Interviewer: A methionine sits on a strand of our target, near two tyrosines, facing the CDR3 loop of a nanobody. The target is an AsnC/Lrp ligand binding domain-containing transcription regulator from Nitrosopumilales, possibly just one domain of it: MLAYILLNCMPSQEKNIIDDLNKIPEVIEVNGIMGKYDIIVKITGDLPDEIDLAVRKIRSINGVTSSYTMTAIYGQGGSIDKK

The starting nanobody is: QVQLVETGGGLVQAGGSLRLSCAASGNISSIELMGWFRQAPGKQRELVAAISKDGNPVYADSVKGRFTISRDNTKGSVYLQMNSLKPEDTAVYYCAAAVPVSPDGALLYWGRGTQVTVSS

Co-folded model of the target and the binder:
Amino acid sequence: MLAYILLNCMPSQEKNIIDDLNKIPEVIEVNGIMGKYDIIVKITGDLPDEIDLAVRKIRSINGVTSSYTMTAIYGQGGSIDKK
Amino acid sequence: QVQLVETGGGLVQAGGSLRLSCAASGNISSIELMGWFRQAPGKQRELVAAISKDGNPVYADSVKGRFTISRDNTKGSVYLQMNSLKPEDTAVYYCAAAVPVSPDGALLYWGRGTQVTVSS
């Protein structure tokens, strides 16, 4: 199960937030982005509850000001992820 | 439920341009965010660009200045103009649409993907 989370951060907190994100086991990628949001986070879990817990952990990180979670839908005309 | 169909992929030489198109069908009025992800062989799928219903774009750092996203809300279509293409842009490009289920969450729908190959 895969989800992407778009985050906004308080000024000068991005490095600290990225460091905290990398401590979360469900977080598999963290990338900076430009525009409406500052960071995109890719998370994975076997169960919906694991995704929900990871989202709550991410929202609790000091300096995260907003988040928008996009849960991936499988089987809609494409593959979700390839390694 | 939303279905997405990509067109416009192909083979192009480095420095060249391509324009990707994606048409949504189904409940297109509910789509908040549309965009493009890409996946190269052996790599994870990554965001390329997205654009909100209000026309506010987001770009991956690796494509800013080279790619431009646009959207036609009436048609439920999203477009990606790709200029100054590099071999590292080679990937399957997936159209994506986010349909809200709560104020801070959405379901993300995918297309089947279109291959973009940039030769040196």
């Amino acid at each position: 199960m895969l989800a992407y989370i778009l985050l906004n951060c308080m000024p000068s907190q991005e490095k600290n937030i990225i460091d905290d994100l990398n401590k979360i086991p469900e977080v598999i990628e963290v990338n900076g982005i430009m525009g409406k949001y500052d960071i995109i986070v890719k998370i994975t879990g076997d169960l919906p509850d694991e995704i929900d817990l990871a989202v709550r952990k991410i929202r609790s990180i000091n300096g995260v000001t907003s988040s928008y979670t996009m849960t991936a839908i499988y089987g809609q005309g494409g593959s979700i992820d390839k390694k | 439920q939303v279905q997405l169909v990509e067109t416009g992929g192909g083979l192009v030489q480095a420095g060249g341009s391509l324009r990707l198109s994606c048409a949504a069908s189904g409940n297109i009025s509910s789509i908040e965010l549309m965009g493009w992800f890409r996946q190269a062989p052996g790599k994870q799928r990554e965001l390329v660009a997205a654009i909100s219903k209000d026309g506010n774009p987001v770009y991956a750092d690796s494509v800013k200045g080279r790619f431009t996203i646009s959207r036609d809300n009436t048609k439920g279509s999203v477009y990606l103009q790709m200029n100054s293409l590099k071999p590292e842009d080679t990937a399957v490009y997936y159209c994506a649409a986010a349909v809200p289920v709560s104020p801070d969450g959405a379901l993300l729908y995918w297309g089947r993907g279109t291959q973009v190959t940039v030769s040196s």

Numbering runs sequentially along each chain. How are the mutants judged?

Designer: Each is compared with the parent, meaning the best design so far. Structures and outcomes alike come from computer predictions, and nothing is measured.

Interviewer: G105L, in the binder's CDR3: keep or toss, binding-wise?

Designer: Either. Predicted binding is unaffected, so the parent stays. The glycine only grazes target Y68 and T69, while leucine rests against T69. That added contact brings no evident benefit.

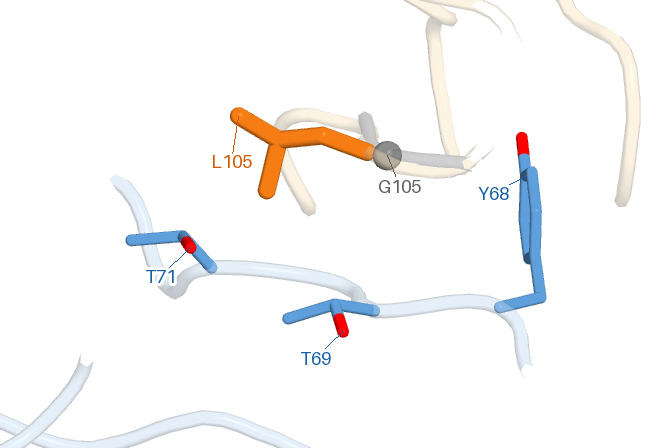
G105L, with the old residue in gray, the new one in orange, and target Y68, T69 and T71 in blue. Dashes in these pictures mark polar contacts in a single prediction; the text goes by what most predictions agree on, which may be fewer bonds.

Interviewer: Does L108I, also in CDR3, give better affinity than the parent has?

Designer: No, poorer predicted affinity. Binder L108 lies against target Y4 and M70, the methionine you mention, and its backbone hydrogen-bonds to those of T71 and I73. The mutant has no reliable modelled placement, so I can only infer that branching next to the backbone fits badly. Leucine stays.

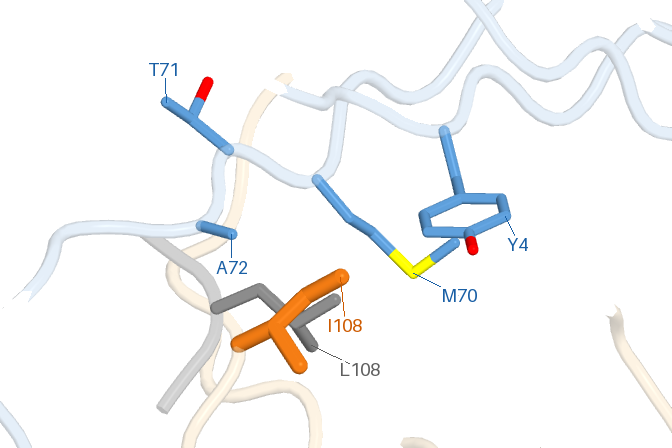
L108I beside target Y4, M70, T71 and A72.

Interviewer: How does V58R, in CDR2, stack up against the parent?

Designer: Far behind it in predicted binding. The valine sits against target K36. Arginine would bring a long, positive side chain next to that lysine, so crowding or repulsion is plausible, but the mutant complex is too uncertain to confirm either.

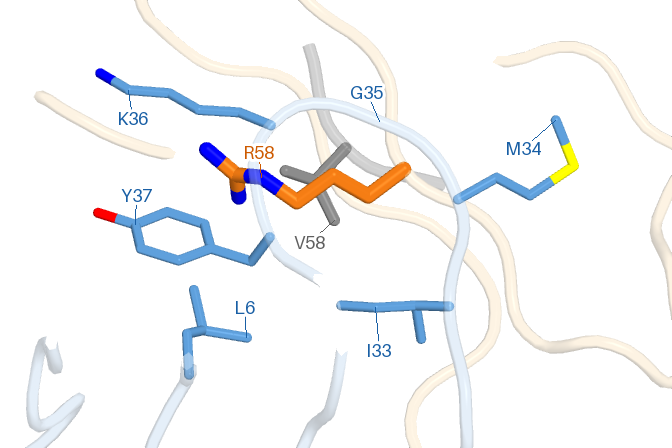
V58R with target L6 and the loop from I33 to Y37.

Interviewer: Does E32D, in CDR1, weaken or strengthen the association?

Designer: It strengthens it in the prediction, and this mutant becomes the parent. The glutamate hardly contacts target Y68, whereas aspartate hydrogen-bonds to it. The charge is unchanged, so the shorter side chain probably positions the carboxylate better. Elsewhere, binder F37 gains contact with target I40, and binder D61 with target M34.

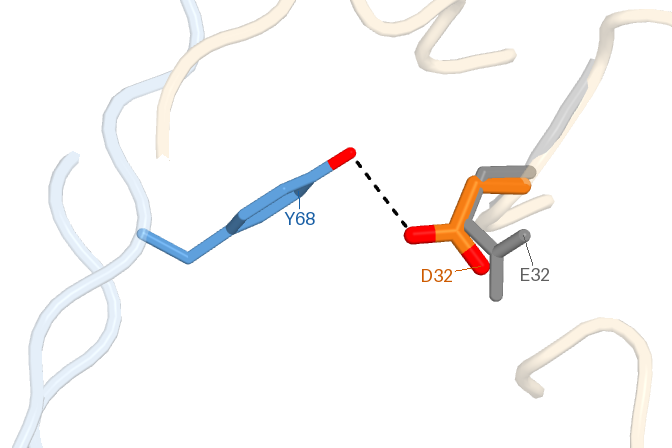
E32D next to target Y68.

Interviewer: Judge L107F, in CDR3: does binding drop?

Designer: No, predicted binding holds steady. Leucine leans on target I73, and phenylalanine reaches both I73 and T71. Binder Y94 also meets target S79. There seems to be room for the ring but no reward for it, so the parent is unchanged.

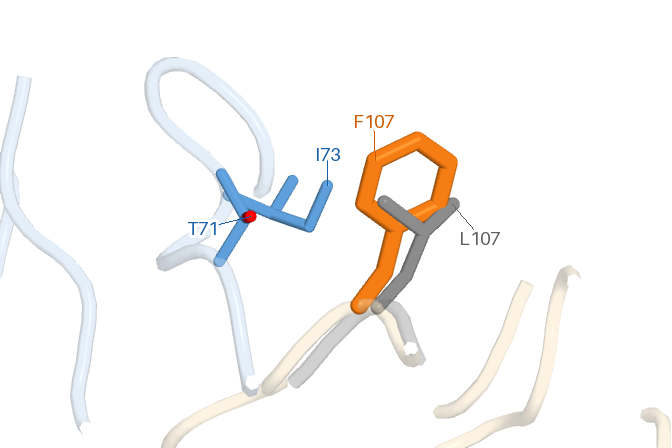
L107F alongside target T71 and I73.

Interviewer: A98V, in CDR3: keep or toss?

Designer: Toss; computed binding worsens sharply. The alanine's methyl group sits against target M70. Valine adds bulk right beside the backbone, and I suspect the space cannot take it, though there is no trustworthy mutant structure to inspect.

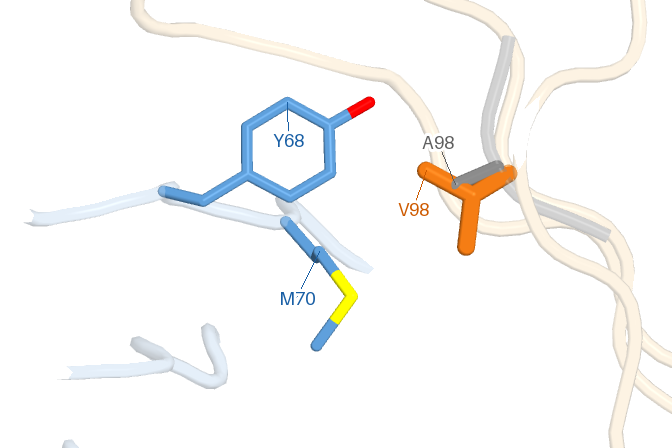
A98V near target Y68 and M70.

Interviewer: Does A106R, in the same loop, improve on the parent's affinity?

Designer: No, affinity is expected to be poorer, so alanine stays. It touches target Y68 and pairs its backbone with T69 and T71. Arginine keeps the Y68 contact and T71 bond and reaches M70, but loses the T69 bond. Binder D104 loses its own backbone bond to T69, and binder D61 leaves target M34. Although binder D32 and A98 gain packing against target Y68, that apparently cannot make up for the disrupted pairing.

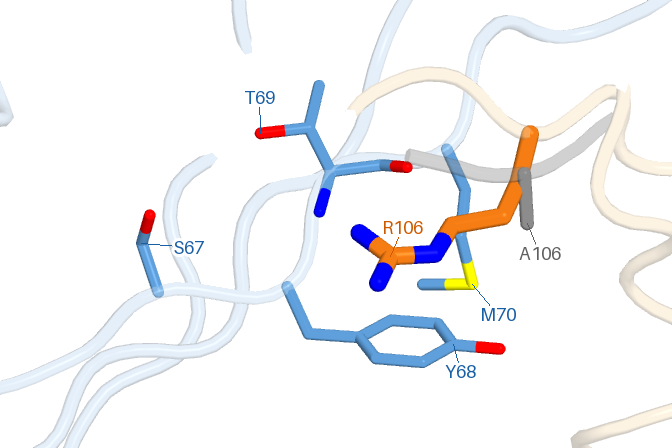
A106R with target S67, Y68, T69 and M70.

Interviewer: Where does L108F stand against the parent?

Designer: Far behind on predicted binding. Leucine combines packing against target Y4 and M70 with backbone bonds to T71 and I73, while the mutant cannot be placed with confidence. Phenylalanine is also hydrophobic, so the likely problem is the size and shape of its rigid ring.

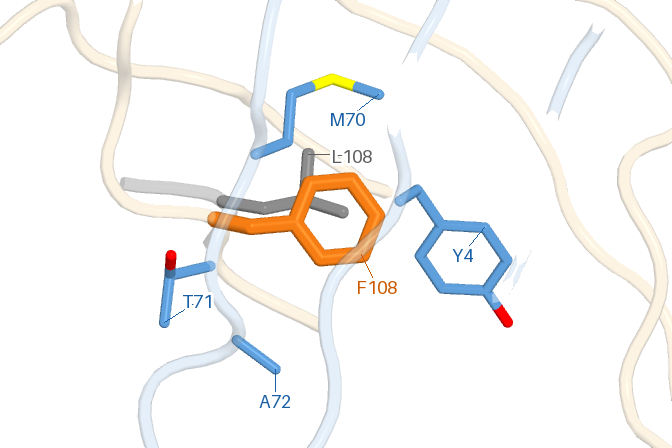
L108F beside target Y4, M70, T71 and A72.

Interviewer: Does V58T weaken or strengthen the association?

Designer: Neither, as modelled, and valine stays. In this parent it contacts target K36 and Y37, whereas threonine lies against I33. Binder L33 gains target M70, while binder F37 and D61 lose target I40 and M34, respectively. Threonine is about valine's size, which may be why it is tolerated despite its hydroxyl.

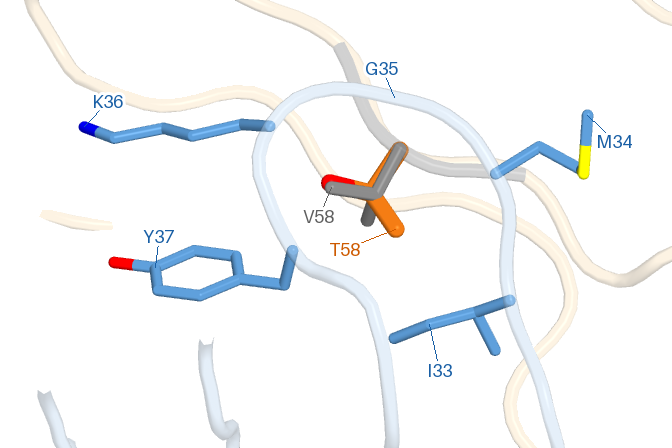
V58T along the target loop from I33 to Y37.

Interviewer: Judge Y59L, in CDR2: does binding fall?

Designer: No, it holds steady in the prediction. Tyrosine and leucine make the same backbone hydrogen bond to the backbone of target M34. That bond needs no aromatic ring, which probably explains the indifference. The parent keeps tyrosine.

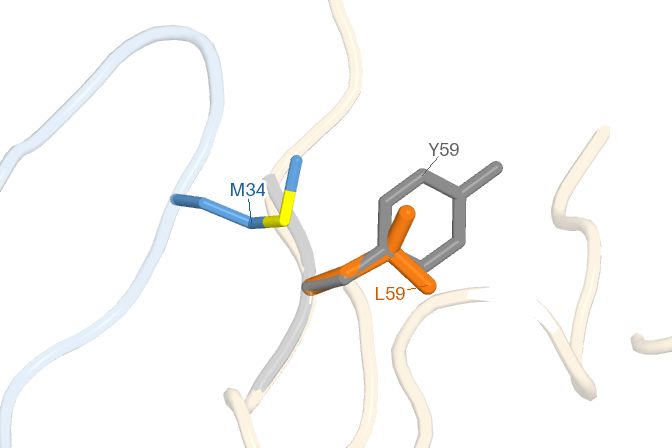
Y59L next to target M34.

Interviewer: V58A: keep or toss?

Designer: Either; computed binding is about the same, so valine remains. Alanine gives up the packing against target K36 and Y37 and only skims that loop. Meanwhile, binder R45 gains a salt bridge with target D81, and binder S52 settles against target K36. Those gains might offset the loss.

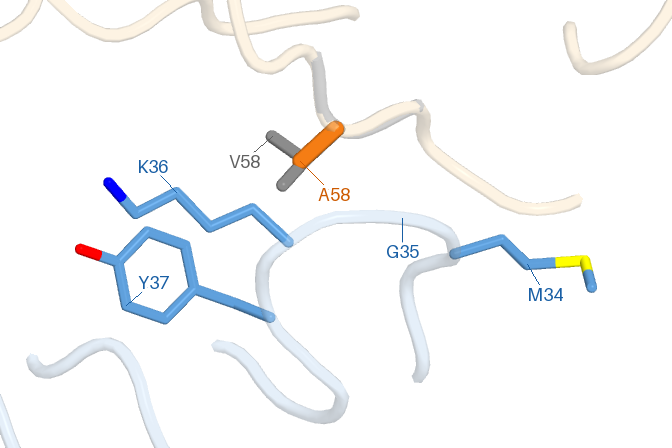
V58A with target M34, G35, K36 and Y37.

Interviewer: Does G105S give better affinity than the parent has?

Designer: Yes, better predicted affinity, and it joins E32D in the new parent. Serine, like glycine, only brushes target Y68 and T69, so the contacts don't explain the gain. Reduced flexibility alone is an incomplete explanation, since leucine also restricts the backbone and gives no benefit in the starting design.

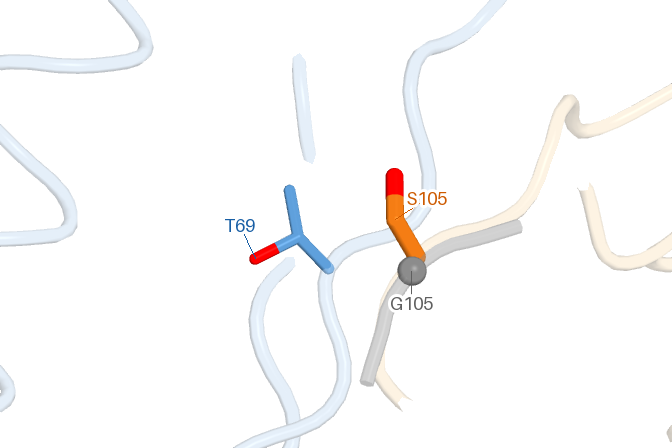
G105S beside target T69.

Interviewer: How does V58G compare with this parent?

Designer: It falls behind in modelled binding and is dropped. Valine's packing against target K36 and Y37 gives way to faint contact with M34 and G35. Binder P57 loses its backbone bond to target K36, and binder L47 loses target I33, although binder L33 gains target M70. Since alanine is tolerated with little packing, glycine's flexibility may be what unsettles this stretch.

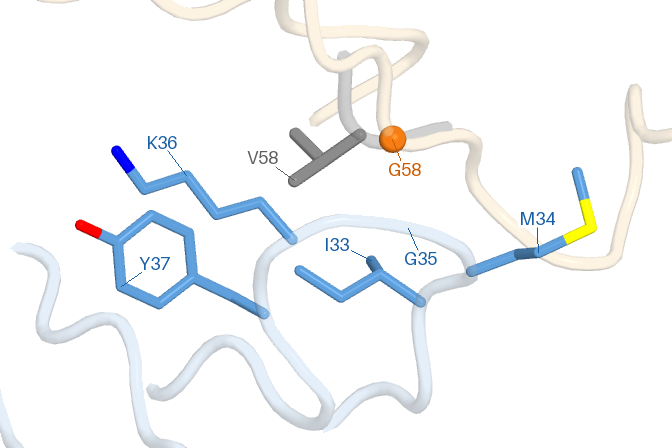
V58G along target I33, M34, G35, K36 and Y37.

Interviewer: Does D104N, in CDR3, loosen or tighten the association?

Designer: It is predicted to do neither, and aspartate stays. Asparagine loses the salt bridge with target R59 but keeps the backbone bond to T69. The charge pair appears to add little, perhaps because its attraction is offset by the cost of shedding water.

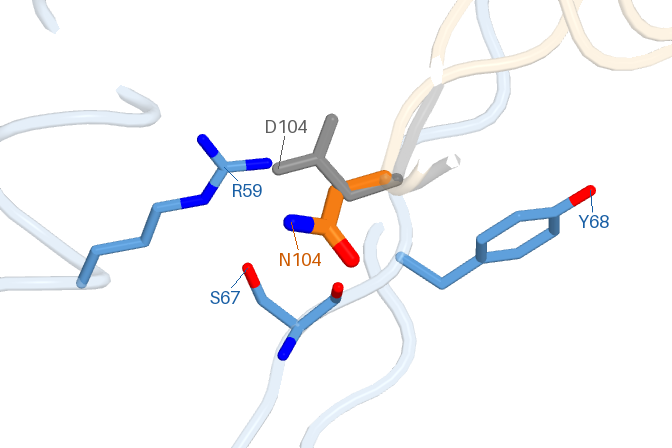
D104N with target R59, S67 and Y68.

Interviewer: Judge L108I on the parent carrying E32D/G105S: does binding drop?

Designer: Yes, predicted binding drops. Isoleucine retains target M70 and the backbone bond to T71, but loses leucine's contact with Y4 and its bond to I73. Binder Y94 gains packing and binder G111 gains hydrogen bonding with target S79, evidently without compensating. Moving the branch point seems to disturb both side-chain fit and backbone pairing.

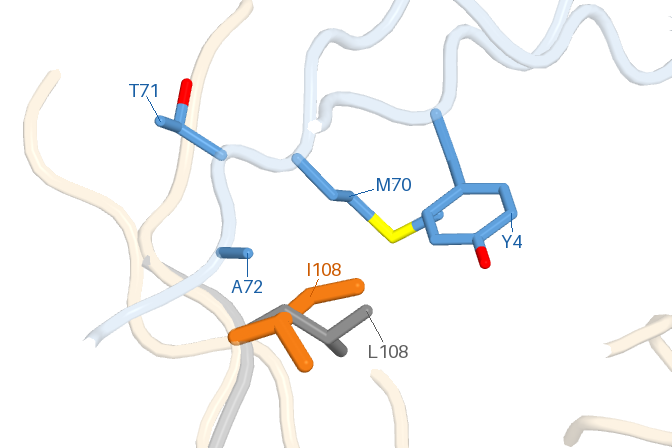
L108I among target Y4, M70, T71 and A72.

Interviewer: L107F on this parent: keep or toss?

Designer: Either. Expected binding is unaffected, and leucine is retained. This time both side chains rest on target I73 alone. Binder R45 gains a salt bridge with target D81, with no clear overall benefit.

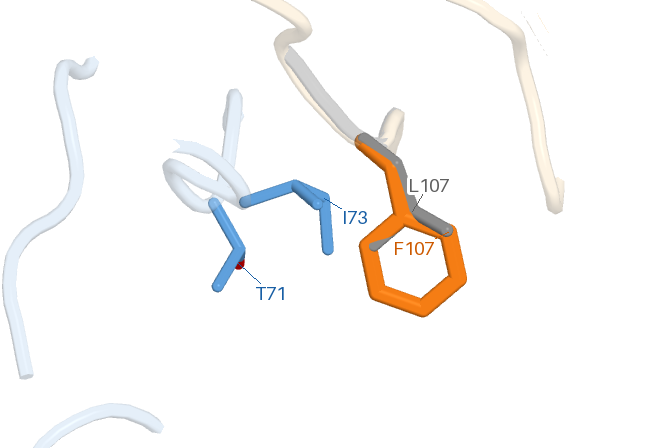
L107F near target T71 and I73.

Interviewer: Does L108W improve affinity over the parent?

Designer: No, predicted affinity is far poorer. No dependable arrangement emerges for the mutant. Tryptophan probably overfills the space leucine occupies against target Y4 and M70, which could also pull the backbone away from T71 and I73.

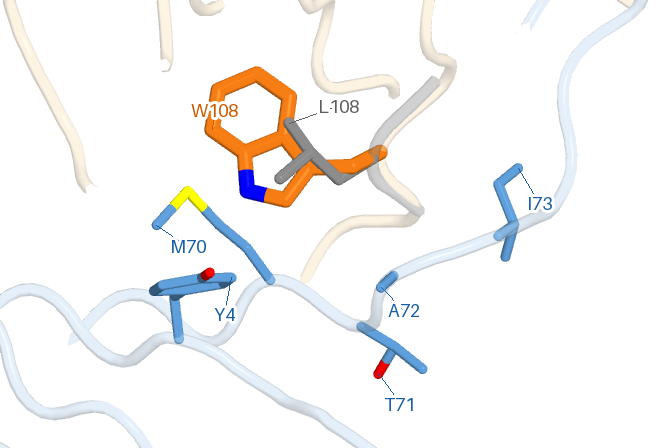
L108W with target Y4 and M70 through I73.

Interviewer: How does S52D, in CDR2, stack up against the parent?

Designer: Ahead of it in predicted binding, so it is carried forward. Serine scarcely reaches target K36, while aspartate lies against it and forms a salt bridge. Pairing a negative side chain with that lysine is the likely benefit. Binder Y94 also gains contact with target S79.

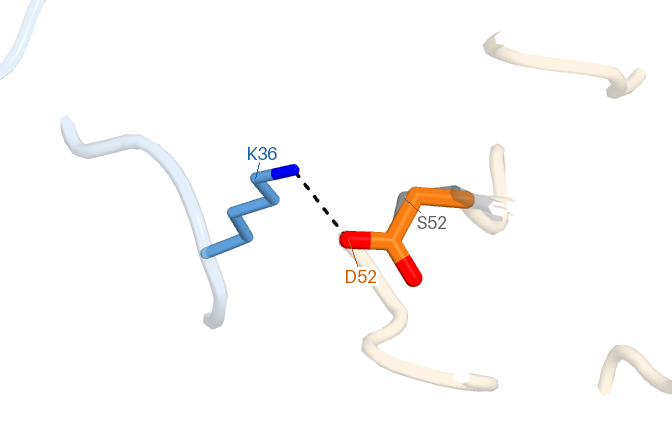
S52D next to target K36.

Interviewer: Which design is best overall?

Designer: E32D/S52D/G105S, which has a confidently modelled interface and is predicted to bind far better than the start: QVQLVETGGGLVQAGGSLRLSCAASGNISSIDLMGWFRQAPGKQRELVAAIDKDGNPVYADSVKGRFTISRDNTKGSVYLQMNSLKPEDTAVYYCAAAVPVSPDSALLYWGRGTQVTVSS

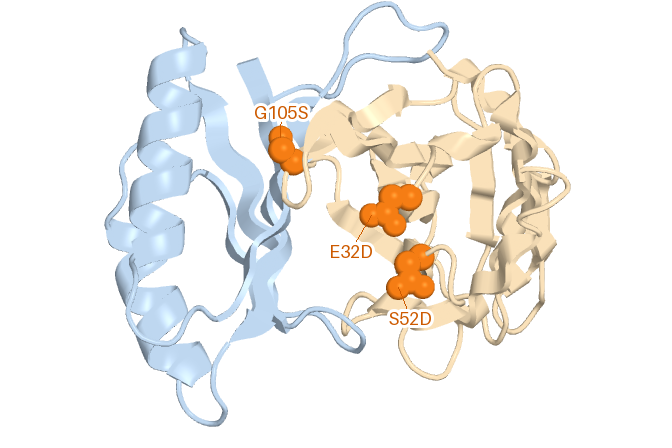
The final complex, with the target in pale blue, the binder in pale orange, and the E32D/S52D/G105S side chains as orange spheres.

Interviewer: What does this target want from a binder?

Designer: The predictions favor backbone pairing supported by closely fitted side chains. In CDR3, binder D104, A106 and L108 pair along target T69, T71 and I73. In CDR2, binder P57 and Y59 pair with target K36 and M34. The framework adds a hydrophobic surface, with binder F37, L47 and W110 covering target Y4, I33 and I40.

Around target M70 and Y68, they favor leucine at binder position 108 and alanine at 98 and 106. Short acidic side chains suit binder positions 32 and 52, facing target Y68 and K36, and serine is preferred at 105 for reasons that remain unclear. Binder positions 59, 104 and 107 tolerate the replacements tried, and 58 accepts valine, threonine or alanine.

The predictions argue against isoleucine or aromatic rings at binder position 108, extra bulk at 98, arginine at 106, and either arginine or glycine at 58. They favor keeping the backbone pairing intact over gaining contacts at its expense.